Q: An asparagine on one strand of this target, a MerR family transcriptional regulator from Alphaproteobacteria, meets a helix, a loop and a strand of a 77-residue minibinder. How does the interface form around it?

The target is: MPHRTVTTARAAEIVGVGYEGLRSYLKRGLGGRAGMLPGFHKPGTDIHDDPNPRAKWKRFSVPDLCLFRMAKLLIDAGFTFEAANSVVSQQDLWSAFAHDRKPVPRLMAIWPPYGNHIIYEPDQMELLKKALEEAPEIVTLINLGEVHAHVLAALGSEGSPRADAEQSAA

The starting binder is: NEEAIEEAIEAALKLLREAKNEAIDKIVEMLYKELFQNGVNIIIITLTLTVTITFTDDGGFDIRVRREQYQPYFSRS

Predicted structure:
């Protein structure tokens, strides 16, 4: 599945926070609670595969970056850290980002208490409509396809950056 | 009187349901546009409806349903 990992400094750039900001999130447990399994919260969690555990828990995969990006976007929108972390700590969400293929434009609906969510495929707008009829007064929709595309574009996963720039102009 | 009040309440509930369904249809249309056209990352939807029942001197009533302050939040890349 995804083979690329980045350091904390590069992750902060991709996510759109300062390096110290991302480190602060990580110290507060961002992404470490619901089995996202970054090797940075418990020394030795991934130690079997890496003789340098410090280097290992500083590496972040594509799905890790997507979840950090989502948390940053939610916090910018006014969510508490705890609410944002509850949202991004979902296993089905991590799995949805765990590939380098072209992102599917999915929507994730969330509502209080945060952890409640549904992920809609692009052709499921009727199901979204029915959910809105029964939803509480506040529903937040997150464009998972845009989050995923942002991370992949930052990593250059769409092929040659120069060739892609020429093609996108057409 | 009591019969007019019950009738007004039933009418108000029907109109409120219709207004809610219409608002949701418009929200779904807006979501399609924003997702397809504008690269929006996050949309926060708040829907509040207010019903006002006014009883008239002739024993009838008027019902108004207002959508209070629908203001979606948008976040972009």
């Amino acid at each position: 599945m995804p083979h690329r990992t980045v350091t904390t400094a590069r992750a902060a750039e991709i996510v759109g926070v300062g390096y110290e900001g991302l480190r602060s999130y990580l110290k507060r447990g961002l992404g470490g609670r619901a089995g996202m399994l970054p090797g940075f919260h418990k020394p030795g969690t991934d130690i079997h595969d890496d003789p340098n555990p410090r280097a290992k828990w500083k590496r972040f995969s594509v799905p890790d970056l997507c979840l950090f990006r989502m948390a940053k976007l939610l916090i910018d929108a006014g969510f508490t850290f705890e609410a944002a972390n509850s949202v991004v700590s979902q296993q089905d969400l991590w799995s949805a980002f765990a590939h380098d293929r072209k992102p599917v434009p999915r929507l994730m609906a969330i509502w209080p208490p945060y952890g409640n969510h549904i992920i809609y495929e692009p052709d499921q707008m009727e199901l979204l409509k029915k959910a809105l009829e029964e939803a509480p007064e506040i529903v937040t929709l997150i464009n998972l396809g845009e989050v995923h595309a942002h991370v992949l574009a930052a990593l250059g996963s769409e092929g040659s950056p120069r060739a892609d720039a020429e093609q996108s102009a057409a | 009187n009591e019969e007019a009040i019950e009738e007004a309440i039933e009418a108000a509930l029907k109109l409120l349901r219709e207004a809610k369904n219409e608002a949701i249809d418009k929200i779904v249309e807006m979501l399609y546009k924003e997702l397809f056209q504008n690269g929006v990352n996050i949309i926060i939807i708040t829907l509040t409806l207010t019903v006002t029942i006014t009883f008239t001197d002739d024993g009838g009533f008027d019902i108004r349903v207002r959508r209070e302050q629908y203001q979606p939040y948008f976040s972009r890349s």

A: That asparagine is N143. The binder's first strand pairs with the target's through backbone hydrogen bonds, running from binder N41 at target N143 to binder L47 at target E137. Its first helix lies against target K129, L132 and E133, and farther along against L107 and L141. All structures and binding effects here are computed estimates, with no experiment behind them.

Q: What does K20E/L35I, in the first helix, do?

A: It comes out behind in the prediction, so the starting binder remains the working design. Binder K20 hydrogen-bonds to the backbone of target E133, and L35 rests on target L107 and N143. The mutant cannot be placed reliably. An acid near E133 or a differently branched side chain at 35 could each be responsible.

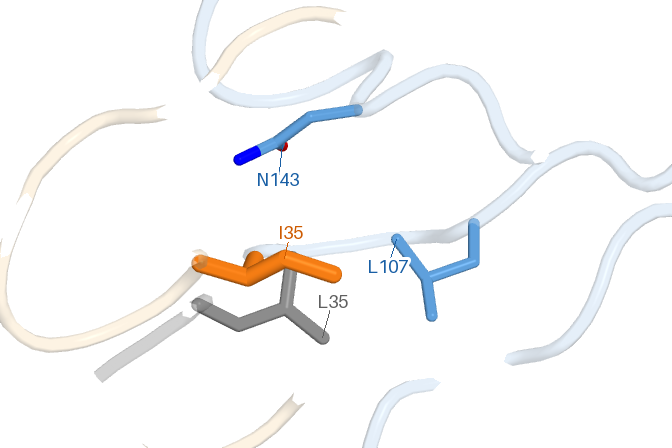
L35I is shown with the old side chain gray, the new one orange, and target L107 and N143 blue. Throughout, dashed lines are the polar contacts of just the one model drawn; the text goes by what most predictions agree on, which may be fewer bonds.

Q: What about S77E, at the binder's C-terminus?

A: It is predicted to be neutral and is not kept. Serine only grazes target R69 and E146, and glutamate only grazes R69 and H150, so this position probably lies too far out to matter much.

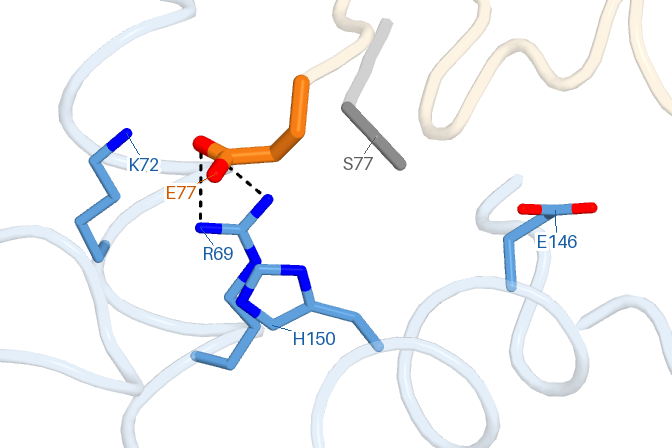
S77E appears with target R69, K72, E146 and H150.

Q: How does N21Q/V40I fare?

A: Predicted affinity is about the same, and the working design stands. In the helix, Q21 turns a faint touch on target E133 into packing and a hydrogen bond, with no evident reward. Loop residue 40 bonds to target N143 through the backbone with either side chain.

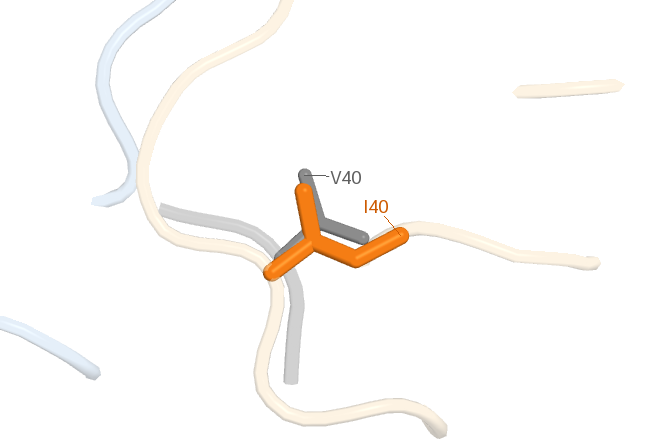
V40I is shown with no target residue near enough to draw.

Q: And I24V/V28F, in the first helix?

A: Predicted affinity rises, and this mutant becomes the working design. V28 reaches only target K129, whereas F28 also covers M125 and L128. The smaller V24 gives up K129 but holds L132 and E133. Nearby, binder N21 settles against E133, D25 comes close to that like charge, and K20 loses its bond to the E133 backbone. The ring's wider hydrophobic coverage is a plausible cause, though the two mutations are not separated.

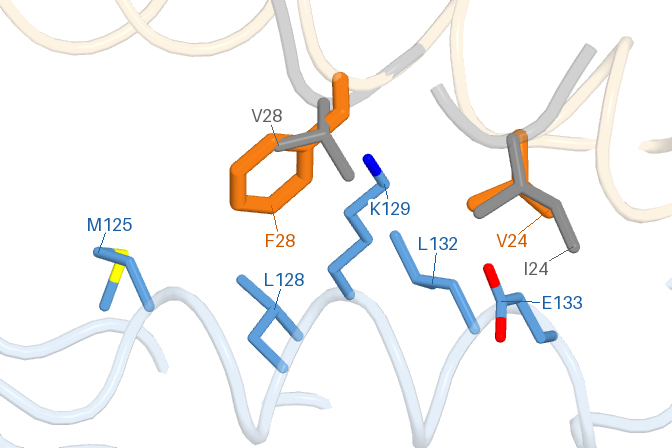
I24V/V28F is drawn with target M125, L128, K129, L132 and E133.

Q: What happens with V24F/L35Y?

A: The pair is computed to be strongly unfavorable and is dropped. In the working design, V24 sits against target L132 and E133, while L35 contacts L107 and makes a backbone hydrogen bond to N143. No dependable complex emerges for the mutant. Either ring may be too bulky for the space between helix and target.

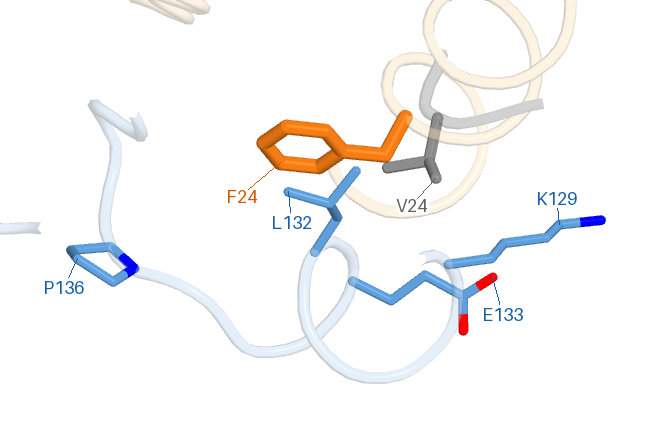
V24F is shown beside target K129, L132, E133 and P136.

Q: What does G39R do in the loop before the first strand?

A: It is predicted to be beneficial and is carried forward. Glycine hardly reaches target E146, but arginine lies against it and forms a salt bridge. As this is the only mutation, the gain belongs to it, probably through that charge pairing.

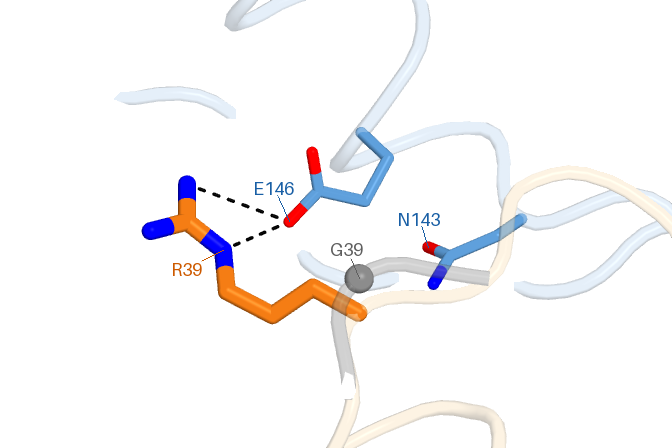
G39R appears with target N143 and E146.

Q: And K20R, back in the helix?

A: The prediction is essentially unchanged, so K20 stays. At this stage the lysine hydrogen-bonds to the backbone of target A135. Arginine adds bonds to the backbones of L132, E133 and P136 and leans on E133. The cost of taking these polar groups out of water may cancel the benefit.

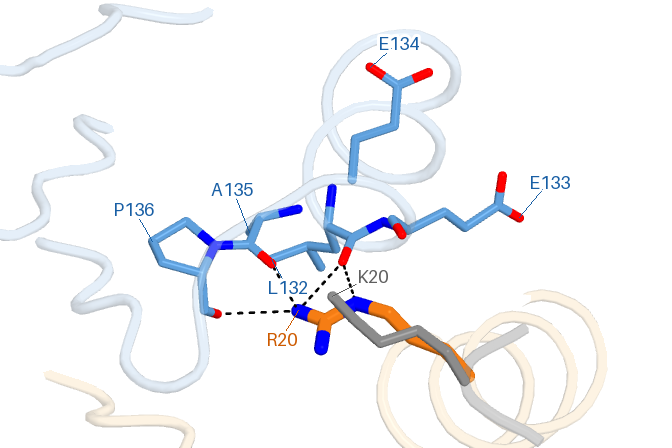
K20R is drawn with target L132, E133, E134, A135 and P136.

Q: How does Y32L/I45Y compare?

A: It comes out ahead in the prediction, and both mutations join the working design. On the helix, Y32 has no lasting contact, whereas L32 meets target M125. On the strand, Y45 keeps the backbone pairing with target V139 but loses isoleucine's contact with L141. Meanwhile binder F28 gains target L132, L35 gains L141, and F36 gains M125. The helix seems to seat more fully on the hydrophobic surface, though neither mutation can take the credit alone.

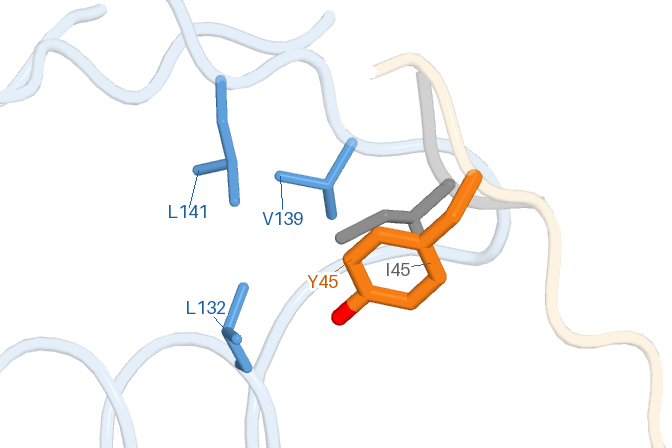
I45Y is shown with target L132, V139 and L141.

Q: What about I42Q, in the first strand?

A: Predicted affinity falls, and I42 is retained. Isoleucine nestles against target L73, L74 and I142. Glutamine hydrogen-bonds to the L73 backbone but loses L74, and contact with target I138 passes from binder T46 to I44. A polar amide is probably a poor trade in such a hydrophobic patch.

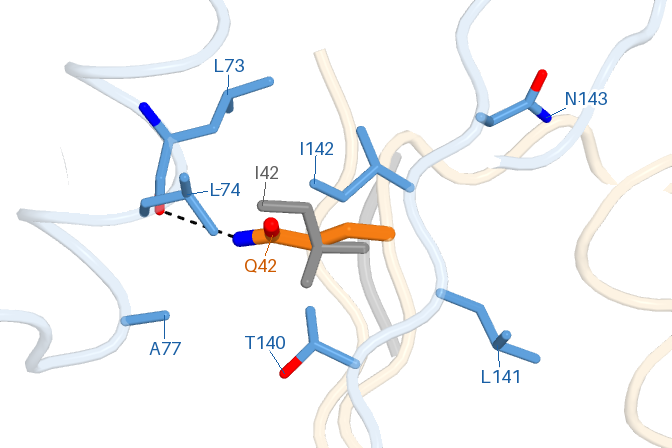
I42Q appears among target L73, L74, A77, T140, L141, I142 and N143.

Q: What is the effect of F28Y?

A: It is predicted to be neutral, so F28 remains. Tyrosine still contacts target L128 and K129, but trades packing against M125 and L132 for a hydrogen bond to the M125 backbone. Target I138 again passes from binder T46 to I44. The gains and losses appear to balance.

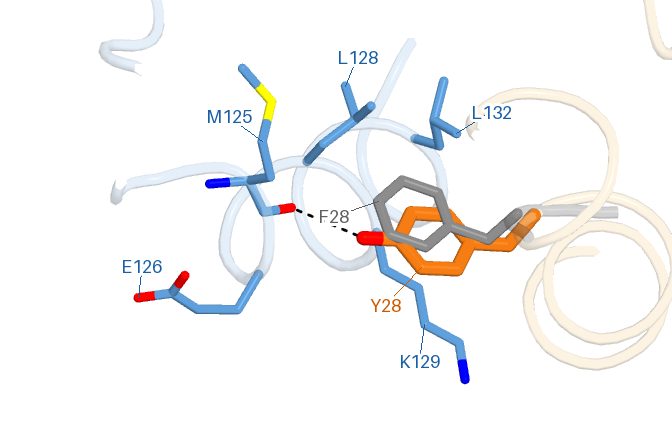
F28Y is drawn with target M125, E126, L128, K129 and L132.

Q: And R39L/T46N, in the loop and first strand?

A: This mutant comes out far behind in the prediction and is discarded. In the working design, R39 pairs with target E146, and T46 lies against E137 and I138. The mutant has no trustworthy bound arrangement to inspect. Leucine cannot form the salt bridge, but earlier designs dock without it, so its loss may be only part of the explanation.

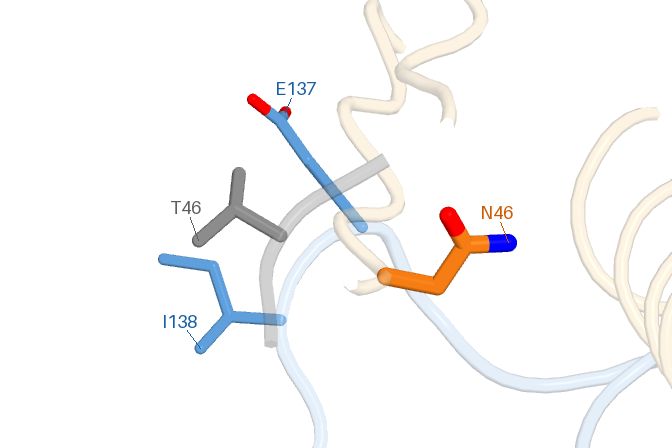
T46N, overlaid on the earlier design's pose, is shown with target E137 and I138.

Q: What does L35V do by itself?

A: Predicted affinity falls sharply, and L35 stays. Leucine contacts target L107 and L141 and makes a backbone hydrogen bond to N143, while the valine mutant finds no convincing placement. Valine is shorter, branches next to the backbone and suits helices less, so it may fail to fill this spot. The earlier mutants carrying isoleucine or tyrosine here also fit a need for leucine's shape, although each has another mutation.

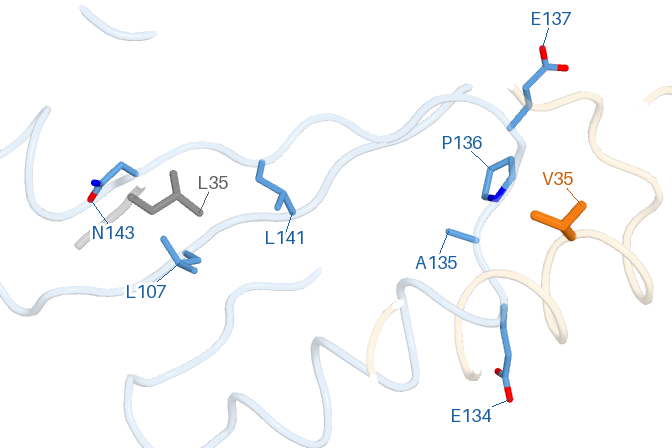
L35V, overlaid on the earlier design's pose, appears with target residues including L107, L141 and N143.

Q: How does F28I/R39G/T46R fare?

A: It is predicted to be strongly deleterious and is not adopted. I28 keeps only target K129, losing M125, L128 and L132. G39 gives up the salt bridge with E146, and R46 touches I138 but not E137. Binder L35 also loses target L141. The losses at 28 and 39 probably dominate, which leaves the effect of R46 unclear.

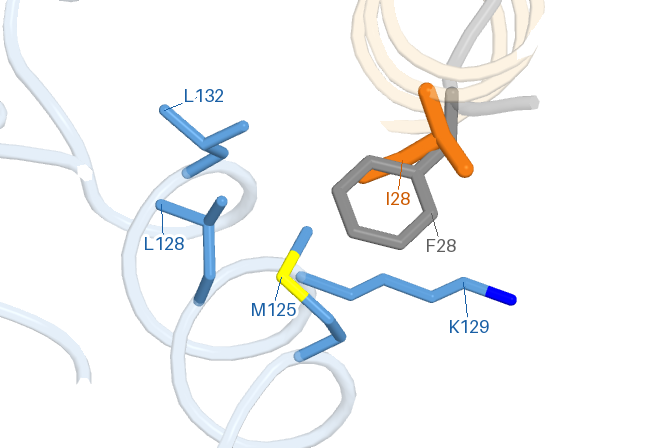
F28I is shown with target M125, L128, K129 and L132.

Q: What about N21K/T46R/L47I?

A: The combination is computed to be favorable and becomes the working design. R46 keeps threonine's contacts with target E137 and I138 and adds a salt bridge to E137. K21 rests on target E133 as asparagine does, and I47 preserves the backbone pairing with E137. The salt bridge is the most visible explanation, but it is not isolated, and its absence in the previous mutant suggests that it depends on the surrounding interface.

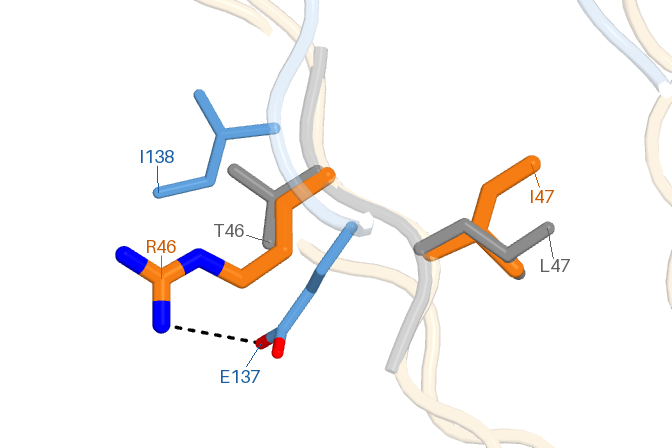
T46R/L47I is drawn with target E137 and I138.

Q: And E3T/K20R/V40A?

A: It comes out behind in the prediction and is set aside. Helix position 3 has no stable target contact either way. R20 keeps lysine's contacts with target E133 and A135 and adds bonds to the L132 and P136 backbones, while A40 retains the backbone bond to N143. These contacts do not explain the decline.

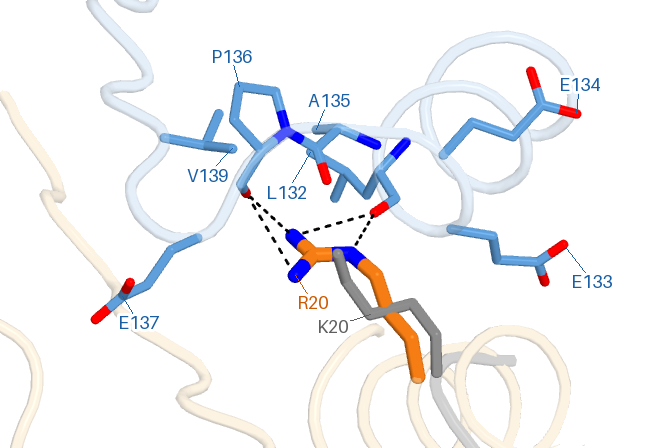
K20R appears with target L132 through E137 and V139.

Q: Which design is best overall?

A: The one carrying N21K/I24V/V28F/Y32L/G39R/I45Y/T46R/L47I, which comes out far ahead of the start in the prediction and has a confidently modelled interface.

Its sequence is: NEEAIEEAIEAALKLLREAKKEAVDKIFEMLLKELFQNRVNIIIYRITLTVTITFTDDGGFDIRVRREQYQPYFSRS

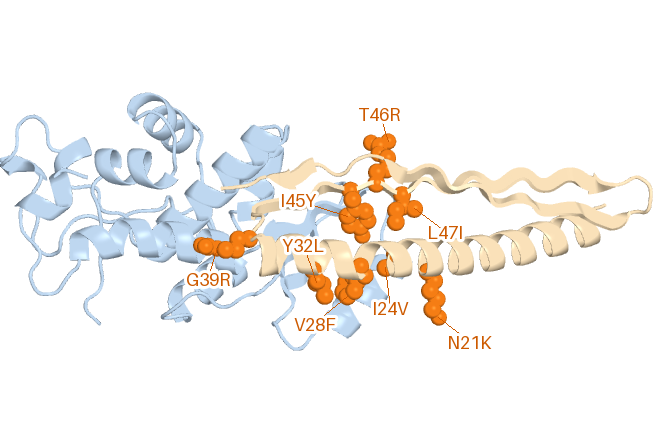
The whole final complex shows the target in pale blue and the binder in pale orange, with side chains that differ from the start as orange spheres.

Q: What does this target want from a binder?

A: The predictions favor a strand whose positions 41, 43, 45 and 47 pair with the backbone of target N143, L141, V139 and E137, with hydrophobic I42 against target L73, L74 and I142. On the helix, they favor leucine at 35 and an aromatic ring at 28, over the target surface from M125 to L132. Binder V24, L32 and Y45 suit this arrangement, though each is supported only in combination. Arginine at 39, and probably at 46, complements target E146 and E137 respectively.

They argue against shortening L35 or putting glutamine at 42 and, less directly, against bulky rings at 24 and 35 or losing the ring at 28 and the charge at 39. Extra hydrogen bonds from positions 20, 21 and 28 bring no predicted gain, so fitted hydrophobic packing and well-placed salt bridges look like the better investment.